Designing an antibody Fv against a DUF5606 protein

The target, a DUF5606 domain-containing protein from a Bacteroidales bacterium: MDLKSILTISGKSGLFQVVSQNKERVIVESLLDKTRLPIYGSHRVSSLADIFIFTETEEKPLKDVLNKIFEIENGNQCIDPKSTDGALREYMGKIVPDYDRSRVYVSDMKKLFSWYNSLLNNDILPIKEEEEGKNNTEDNENTPLE

The starting Fv: VH: EVQLQESGPSLVKPSQTLSLTCSVTGDSSSVNEWSWIRKFPGNKLEYMGYITYRGGTRYHPSLKSRISITRDTSKNQHYLQLSSVTTEDTATYYCANDLLDYWGEGTLVTVSA VL: DIVLTQSPATLSVTPGDSVSLSCRASQSVFFFLHWYQQKSHESPRLLIKYVFFRESGIPSRFSGSGSGTDFTLSINSVETEDFGMYFCQQSGGRIPTFGGGTKLEIK

Folding the sequences together gives this model.
Amino acid sequence: MDLKSILTISGKSGLFQVVSQNKERVIVESLLDKTRLPIYGSHRVSSLADIFIFTETEEKPLKDVLNKIFEIENGNQCIDPKSTDGALREYMGKIVPDYDRSRVYVSDMKKLFSWYNSLLNNDILPIKEEEEGKNNTEDNENTPLE
Amino acid sequence: EVQLQESGPSLVKPSQTLSLTCSVTGDSSSVNEWSWIRKFPGNKLEYMGYITYRGGTRYHPSLKSRISITRDTSKNQHYLQLSSVTTEDTATYYCANDLLDYWGEGTLVTVSA
Amino acid sequence: DIVLTQSPATLSVTPGDSVSLSCRASQSVFFFLHWYQQKSHESPRLLIKYVFFRESGIPSRFSGSGSGTDFTLSINSVETEDFGMYFCQQSGGRIPTFGGGTKLEIK
């Protein structure tokens, strides 16, 4: 499962998963309540695949952060997004130690953790890595050390 | 609706820094990111990068060492700087909103000795 | 980067012809594919967003189709004002990219 088919829609709560696409429409399903709706041209739609977290050096893709939370929590729920600001910042520091403290706000953390729990509850985590090209020309034959 | 207008010099010498301003008028309250795009001779478009309303930036990898996008929210302006230009940077430069549905008129910048 | 390959590079037609312009992505962009028209001395104009949806003011002779990696812009009964450049653009990757364009010209 990748994040390209997991969407936010401006003005609507929660995450949406694309469930069908044809010549005339895209149908999405809310991860909150399982209701389905068509996407219209008036919607402003974003893919979670386009999201990154600022760090002190480079931007970290959202999928890597989500998978890190999944690893640390052993596949369980993460911190409650309604926790205190201090608790959210401390937790964020465990997940992304070098997150950019001047550009990543608590509101972003609440959104991230809410998304994690929603994706977990819908069996979308962990996010699988895309396959690399073929690399069958390996030289992993056991060469004896001299 | 939002309106955008590019401004800046039309001629820049090689090795100098190209500096452009995008002035934004109209209702921009729903825009999350401001973009710069350029069109080369031969009709090729290159997305250069964006700046978010919080000041975060993302740049085309080929430009990352030379590009800077900044903003002044009090003036409703955002700025492009491209350092160490060569003749290959000759292009028409556009600013646009995040969905790329509102574009400025574009400004031709020629890099020539 | 996601590379968008447009074909043909040039399409010569007579007004009234119906045409299809192709855009192929190097990896899936899902439905985050958009089409632009650019006439001489003008800024790009968004025609179609999210594969299918015409922008306000775009004539119904323009339509889009496709998914994933293969997309088509169709113009039913080309009119003289339609001649110009057409670009596809993806927003499904880390950074937006544009196709190389198709020039629609009078035969």
């Amino acid at each position: 499962m990748d994040l390209k088919s997991i969407l936010t829609i401006s003005g609507k709560s929660g995450l949406f998963q694309v469930v069908s696409q044809n010549k005339e429409r895209v149908i999405v399903e809310s991860l909150l309540d399982k209701t389905r709706l068509p996407i219209y041209g008036s919607h402003r739609v974003s893919s979670l695949a386009d999201i990154f977290i600022f760090t002190e050096t480079e931007e970290k893709p959202l999928k890597d952060v989500l998978n890190k939370i999944f690893e640390i929590e052993n596949g369980n729920q993460c911190i409650d997004p309604k926790s205190t600001d201090g608790a959210l910042r401390e937790y964020m520091g465990k997940i992304v130690p070098d997150y950019d403290r001047s550009r990543v706000y608590v509101s972003d953390m609440k959104k991230l953790f809410s998304w994690y729990n929603s994706l977990l509850n819908n069996d979308i985590l962990p996010i699988k890595e895309e396959e690399e090209g073929k690399n069958n020309t390996e030289d992993n034959e056991n060469t004896p050390l001299e | 609706e939002v309106q955008l207008q590019e401004s800046g010099p039309s001629l820049v010498k090689p090795s100098q820094t190209l500096s452009l301003t995008c002035s934004v008028t109209g209702d921009s309250s729903s825009v999350n990111e401001w973009s710069w795009i350029r069109k080369f001779p031969g009709n090729k478009l290159e997305y250069m990068g964006y700046i978010t309303y919080r000041g975060g930036t993302r740049y085309h990898p080929s430009l990352k060492s030379r590009i800077s996008i900044t903003r002044d929210t009090s003036k409703n302006q955002h700025y492009l700087q491209l350092s160490s230009v060569t003749t290959e940077d000759t292009a028409t430069y556009y600013c646009a909103n995040d969905l790329l549905d509102y574009w400025g008129e574009g400004t031709l910048v020629t890099v020539s000795a | 980067d996601i590379v968008l390959t447009q074909s043909p590079a040039t399409l010569s037609v007579t007004p009234g012809d119906s045409v299809s312009l192709s855009c192929r992505a190097s990896q899936s962009v899902f439905f985050f594919l958009h089409w632009y028209q650019q006439k001489s001395h003008e800024s790009p104009r968004l025609l179609i967003k999210y594969v299918f949806f015409r922008e306000s003011g775009i004539p119904s002779r323009f339509s889009g189709s496709g998914s994933g990696t293969d997309f088509t812009l169709s113009i039913n009964s080309v009119e003289t004002e339609d001649f110009g450049m057409y670009f596809c653009q993806q927003s499904g990757g880390r950074i937006p990219t544009f196709g190389g364009g198709t020039k629609l010209e009078i035969k």

Binder residues carry the prefix VH or VL, and residues without a prefix belong to the target. Numbering runs sequentially along each chain and follows no antibody scheme.

The site has a hydrophobic patch, formed by L7, V26 and V45, which VL F31 and VL F32 of CDR-L1 cover between them. CDR-L2 lies along I39, Y40 and G41 and reaches the backbone of V45. The heavy chain meets a more charged surface, pairing VH R54 with D108, VH R58 with E59 and VH D98 with R44.

All the structures here are models, and every effect on binding is a computed estimate that no experiment has tested. Each round makes one or more swaps in the template, meaning the best design so far.

1. Q: VH G56, in CDR-H2, only grazes F54 and R103. Does VH G56F leave binding unchanged?
A: No, predicted binding goes up, and this variant becomes the template. The new ring rests against both F54 and R103. It probably fills space that glycine leaves empty, where an aromatic neighbour and the long arginine side chain offer good surfaces to lie on.

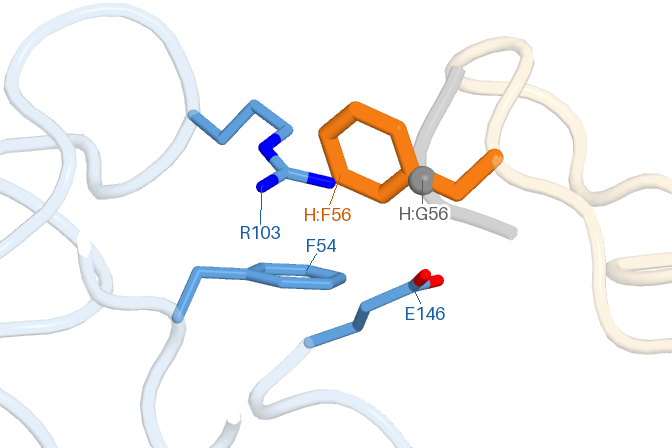
VH G56F beside F54, R103 and E146, with the old side chain in gray, the new one in orange and target residues in blue. Each close-up shows one of several predicted models, with close polar atoms joined by dashes; the description keeps to bonds found in a majority of the models.

2. Q: VH F56 now sits against F54 and R103, while VL S91 in CDR-L3 just brushes D50. How should VH F56Y/VL S91D rank against the template?
A: Below it in predicted binding, so both swaps are dropped. The tyrosine contacts F52, F54 and P144 and hydrogen-bonds to E59, but leaves R103. The aspartate finds no lasting partner. Either the shifted ring or an acid placed near the acidic D50 could be the cost.

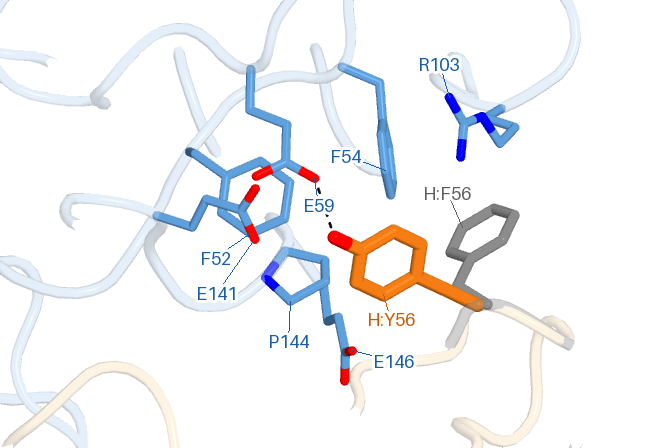
VH F56Y with target residues including F52, F54, E59, R103 and P144.

3. Q: In CDR-L3, VL G92 hardly reaches D50, and VL G93 has no consistent contact. Briefly, what does VL G92L/G93I do to binding?
A: It improves predicted binding greatly, and both swaps enter the template. The leucine lies against K4 and the isoleucine against D50, while CDR-L1 gains hydrogen bonds to K4 and Q21 and a contact with I39. Replacing two glycines may both bury more surface and stiffen the loop, though neither swap can be credited alone.

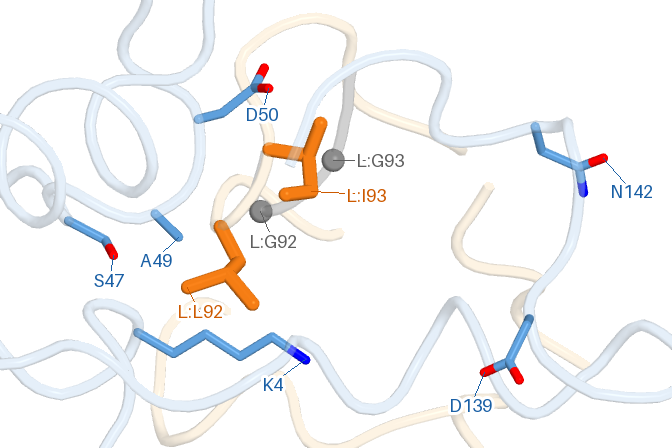
VL G92L/G93I with target residues including K4, S47, A49 and D50.

4. Q: VL Y50, in CDR-L2, leans on V45 and hydrogen-bonds to its backbone. Can you tell whether VL Y50A improves or worsens binding?
A: It worsens it in the model, so the tyrosine stays. Alanine makes no stable contact, and VL F53 loses I39, although VH F56 picks up E146. A methyl group is presumably too short to cover V45, and it has no hydroxyl to offer the backbone.

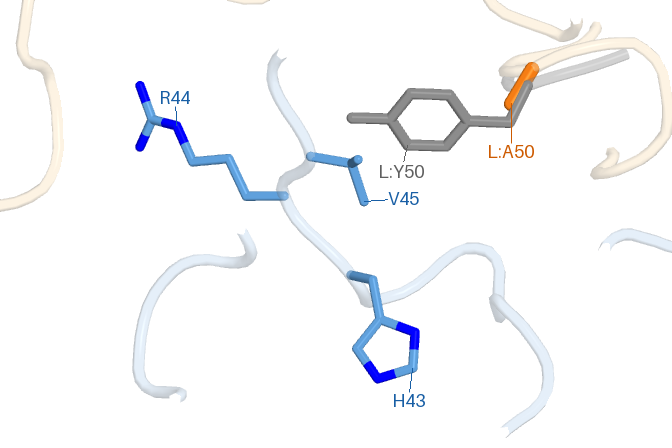
VL Y50A beside H43, R44 and V45.

5. Q: VH R54 lies against Y105 and forms a salt bridge with D108, and VL I93 touches D50. Weaker or stronger: the binder with VH R54Y/VL I93N?
A: Much weaker, by prediction, and the template stands. The variant cannot be placed reliably on the target, so its contacts are unknown. Tyrosine lacks the charge that pairs with D108, which is a plausible cause, but the change in CDR-L3 may matter too.

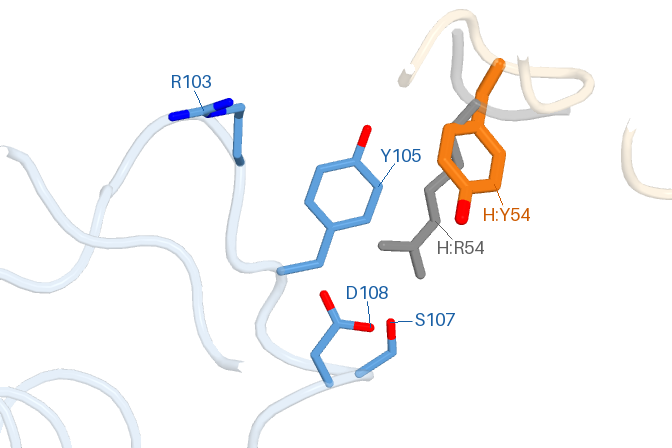
VH R54Y, with the variant laid onto the earlier design's pose, near R103, Y105, S107 and D108.

6. Q: VL F31 nestles among L7, V26, I39 and V45. Suppose we introduce VL F31Y. What happens to binding?
A: It is expected to weaken sharply, so phenylalanine is kept. The model no longer settles on a trustworthy complex. The old ring's partners are all nonpolar, which suggests that the added hydroxyl would be crowded, or buried with nothing to bond to.

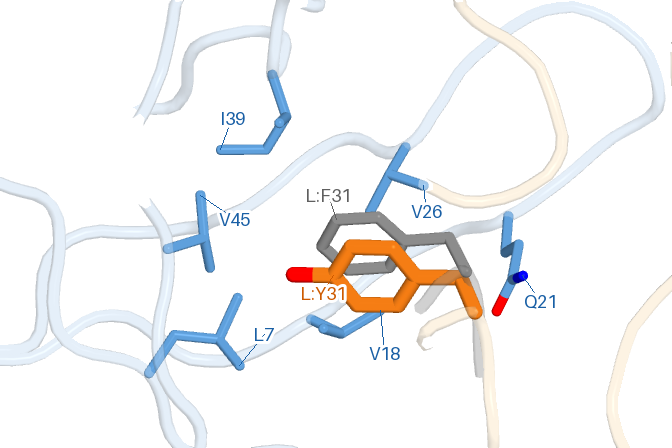
VL F31Y among target residues including L7, V26, I39 and V45.

7. Q: VL Y50 holds V45, and VL F52 lies along K23 and R25. Does VL Y50D/F52D leave binding unchanged?
A: No, computed binding falls steeply, and the pair is discarded. The binding geometry becomes too uncertain to read. An acid might seem a natural partner for K23 and R25, but short, charged side chains probably cannot replace the surface that two rings cover. Round 4 already shows a cost for removing the tyrosine alone.

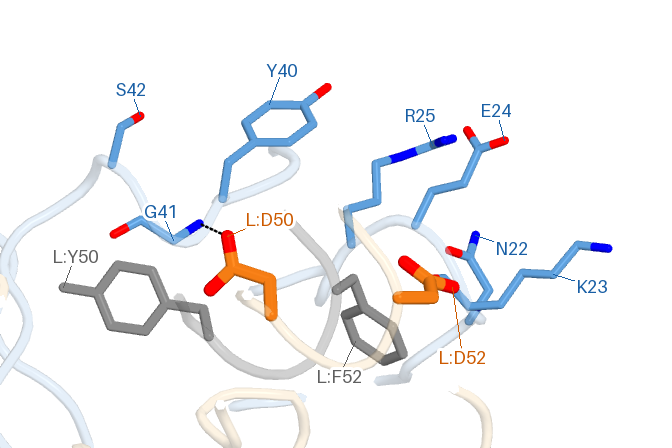
VL Y50D/F52D with target residues including K23, E24, R25, Y40 and G41.

8. Q: The partners of VH F56 are still F54 and R103. Where should VH F56K rank against the template?
A: Far below it in predicted binding, so the ring remains. Lysine keeps the contact with F54 and gains a salt bridge to D108, but gives up R103, and VL I93 comes away from D50. The new ion pair seems a poor trade for the ring, perhaps because it also brings positive charge near R103.

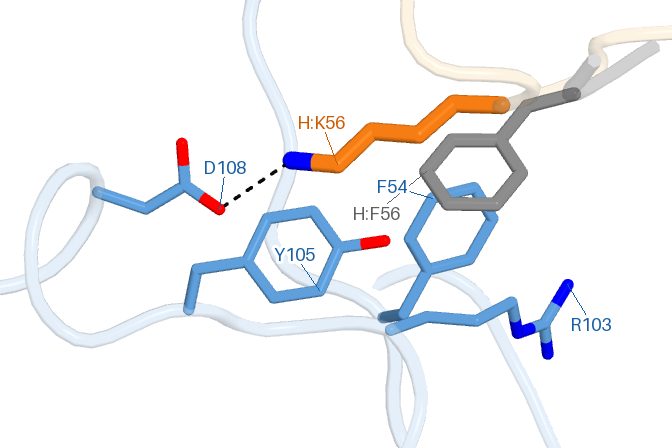
VH F56K beside F54, R103, Y105 and D108.

9. Q: VH L99, in CDR-H3, rests on R44. In brief: VH L99Q and binding?
A: Modelled binding improves, and glutamine joins the template. It too rests on R44, while the light chain loses its hydrogen bond to Q21 and some packing at I39 and G41. A polar amide may suit a charged neighbour better than leucine does, but the contacts themselves do not explain the gain.

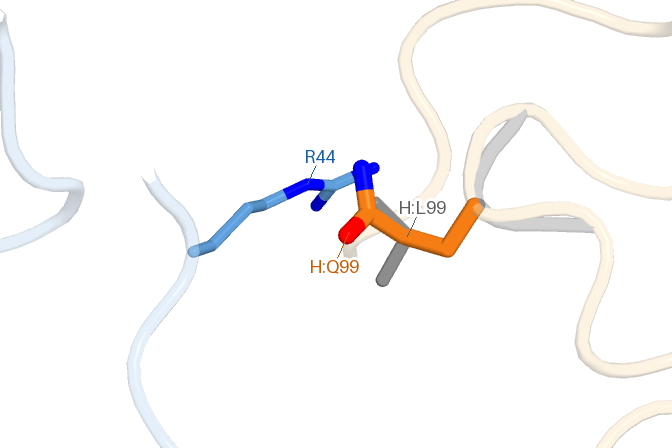
VH L99Q next to R44.

10. Q: VL F30 covers K4 and S5, and VL I95 only skims D50 and E141. Would you say VL F30L/I95L improves or worsens binding?
A: It improves it, according to the prediction, and both swaps are carried forward. VL L30 keeps the same partners, VL L95 has no persistent contact, and VL S28 regains a backbone hydrogen bond to K4. The smaller side chain may let CDR-L1 settle closer, but the effects of the two swaps cannot be separated.

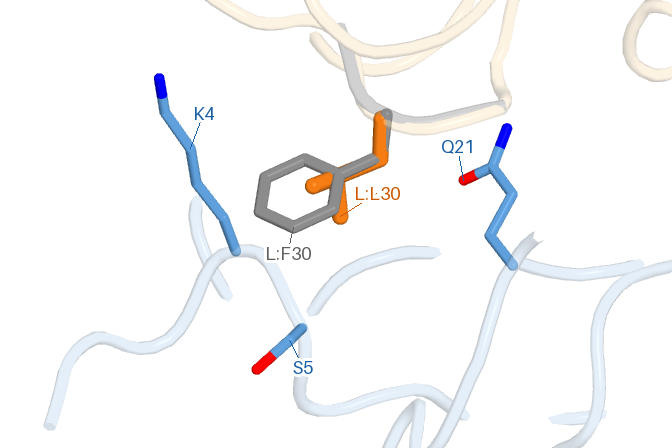
VL F30L beside K4, S5 and Q21.

11. Q: VL L30 now lies over K4 and S5. Is the binder weaker or stronger with VL L30K?
A: It is predicted to be far weaker, so leucine stays. The lysine still touches K4 and even hydrogen-bonds to S5. Repulsion from K4 is the likely problem, since both phenylalanine and leucine meet this spot without a charge.

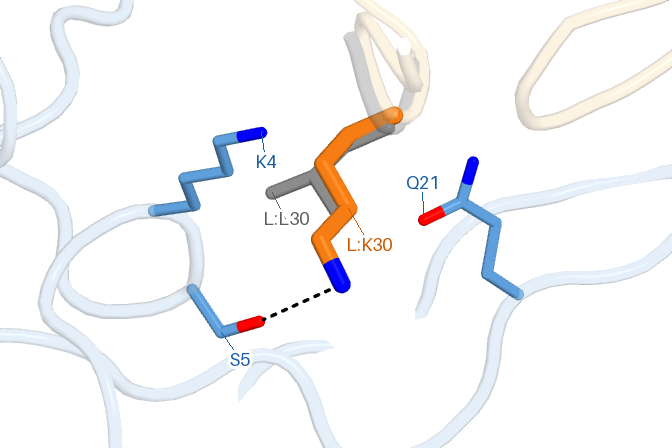
VL L30K beside K4, S5 and Q21.

12. Q: VH Q99 contacts R44, and VL I93 contacts D50 and E141. Suppose we make VH Q99P/VL I93G. What becomes of binding?
A: The model expects it to weaken, and neither swap is kept. Proline scarcely reaches R44, and glycine only brushes D50. Hydrogen bonds from VH S30 to R44 and from VL Y50 to H43 disappear, as does the contact of VH F56 with R103, though VL L30 gains a backbone bond to Q21. Reduced packing or altered loop shape at either site could be responsible.

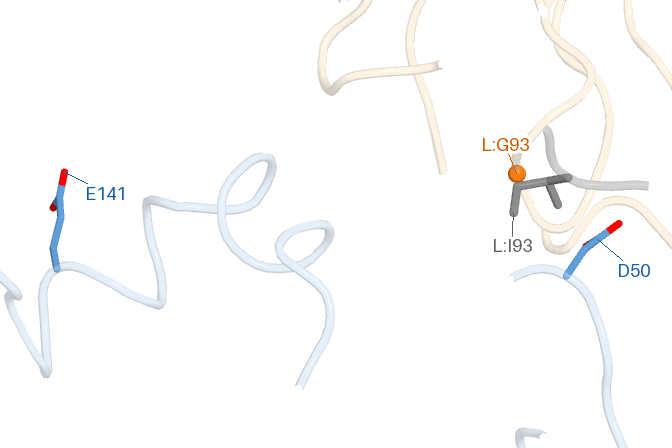
VL I93G near D50 and E141.

13. Q: VH R58 pairs with E59, hydrogen-bonds to the backbone of N140 and N142, and lies against E141 and N142. VL S28 makes a backbone hydrogen bond to K4. Does VH R58K/VL S28D leave binding unchanged?
A: Yes, predicted binding is about the same, and the template is retained. Lysine preserves the salt bridge and the packing but not the hydrogen bonds, while aspartate keeps the backbone bond to K4. Elsewhere, hydrogen bonds to R44 and K4 are lost, and E146 gains aromatic contacts but comes close to the like-charged VH E33. These gains and losses may roughly cancel.

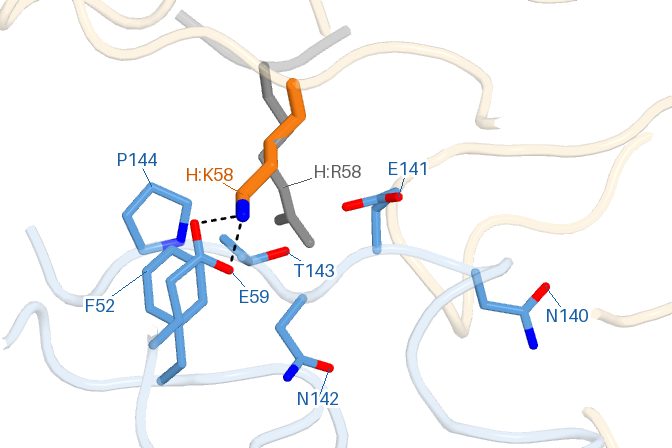
VH R58K with target residues including E59, N140, E141 and N142.

14. Q: VL I93 touches D50 and E141, while VL L95 has no regular partner. How should VL I93Y/L95K rank against the template?
A: About level in computed binding, so the template does not change. Tyrosine keeps D50 but not E141, and lysine makes no lasting contact. A different bulky residue may serve at VL 93, with VL 95 mattering little, although opposing effects could also be hiding each other.

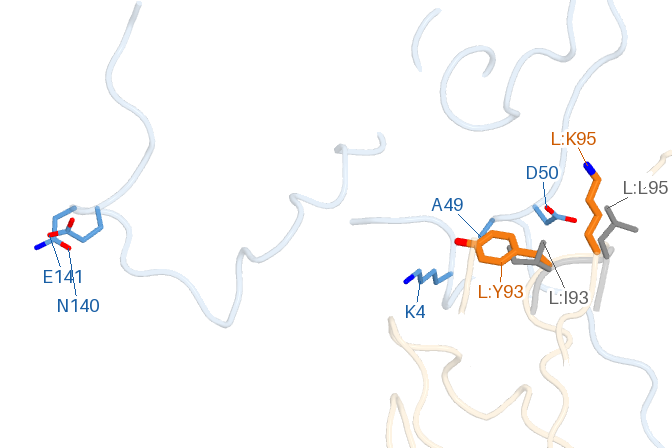
VL I93Y/L95K with target residues including K4, D50 and E141.

The best design overall comes from round 10. It carries VH G56F/L99Q and VL F30L/G92L/G93I/I95L, has a confidently modelled interface, and is predicted to bind far better than the starting Fv.

Its sequence: VH: EVQLQESGPSLVKPSQTLSLTCSVTGDSSSVNEWSWIRKFPGNKLEYMGYITYRGFTRYHPSLKSRISITRDTSKNQHYLQLSSVTTEDTATYYCANDQLDYWGEGTLVTVSA VL: DIVLTQSPATLSVTPGDSVSLSCRASQSVLFFLHWYQQKSHESPRLLIKYVFFRESGIPSRFSGSGSGTDFTLSINSVETEDFGMYFCQQSLIRLPTFGGGTKLEIK

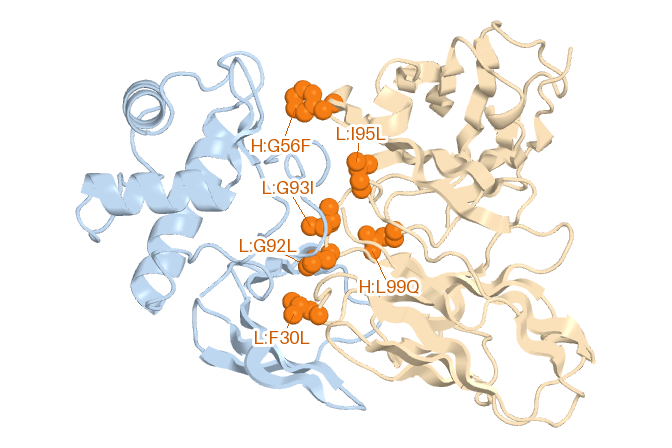
The whole final complex, with the target in pale blue, the binder in pale orange and the side chains that differ from the start as orange spheres.

What, then, does this target want from a binder? On the light chain, the predictions favor a plain aromatic ring at VL 31 for the hydrophobic patch, and a tyrosine at VL 50 that both covers V45 and bonds to the backbone. Rings at VL 32, 52 and 53 extend this surface, though none is tested alone. Around K4 and D50, the favored designs have an uncharged, hydrophobic residue at VL 30 and bulky side chains at VL 92 and 93, the latter two supported only by paired swaps.

On the heavy chain, the predictions favor phenylalanine at VH 56 against F54 and R103, and glutamine at VH 99 beside R44. The best design also keeps the salt bridges of VH R54, VH R58 and VH D98, with lysine apparently tolerated at VH 58.

The models argue against a hydroxyl at VL 31, lysine at VL 30 or VH 56, and small or acidic replacements for the CDR-L2 rings. A new hydrogen bond or salt bridge is not enough to justify a swap here, since several variants gain one and are still predicted to bind less well.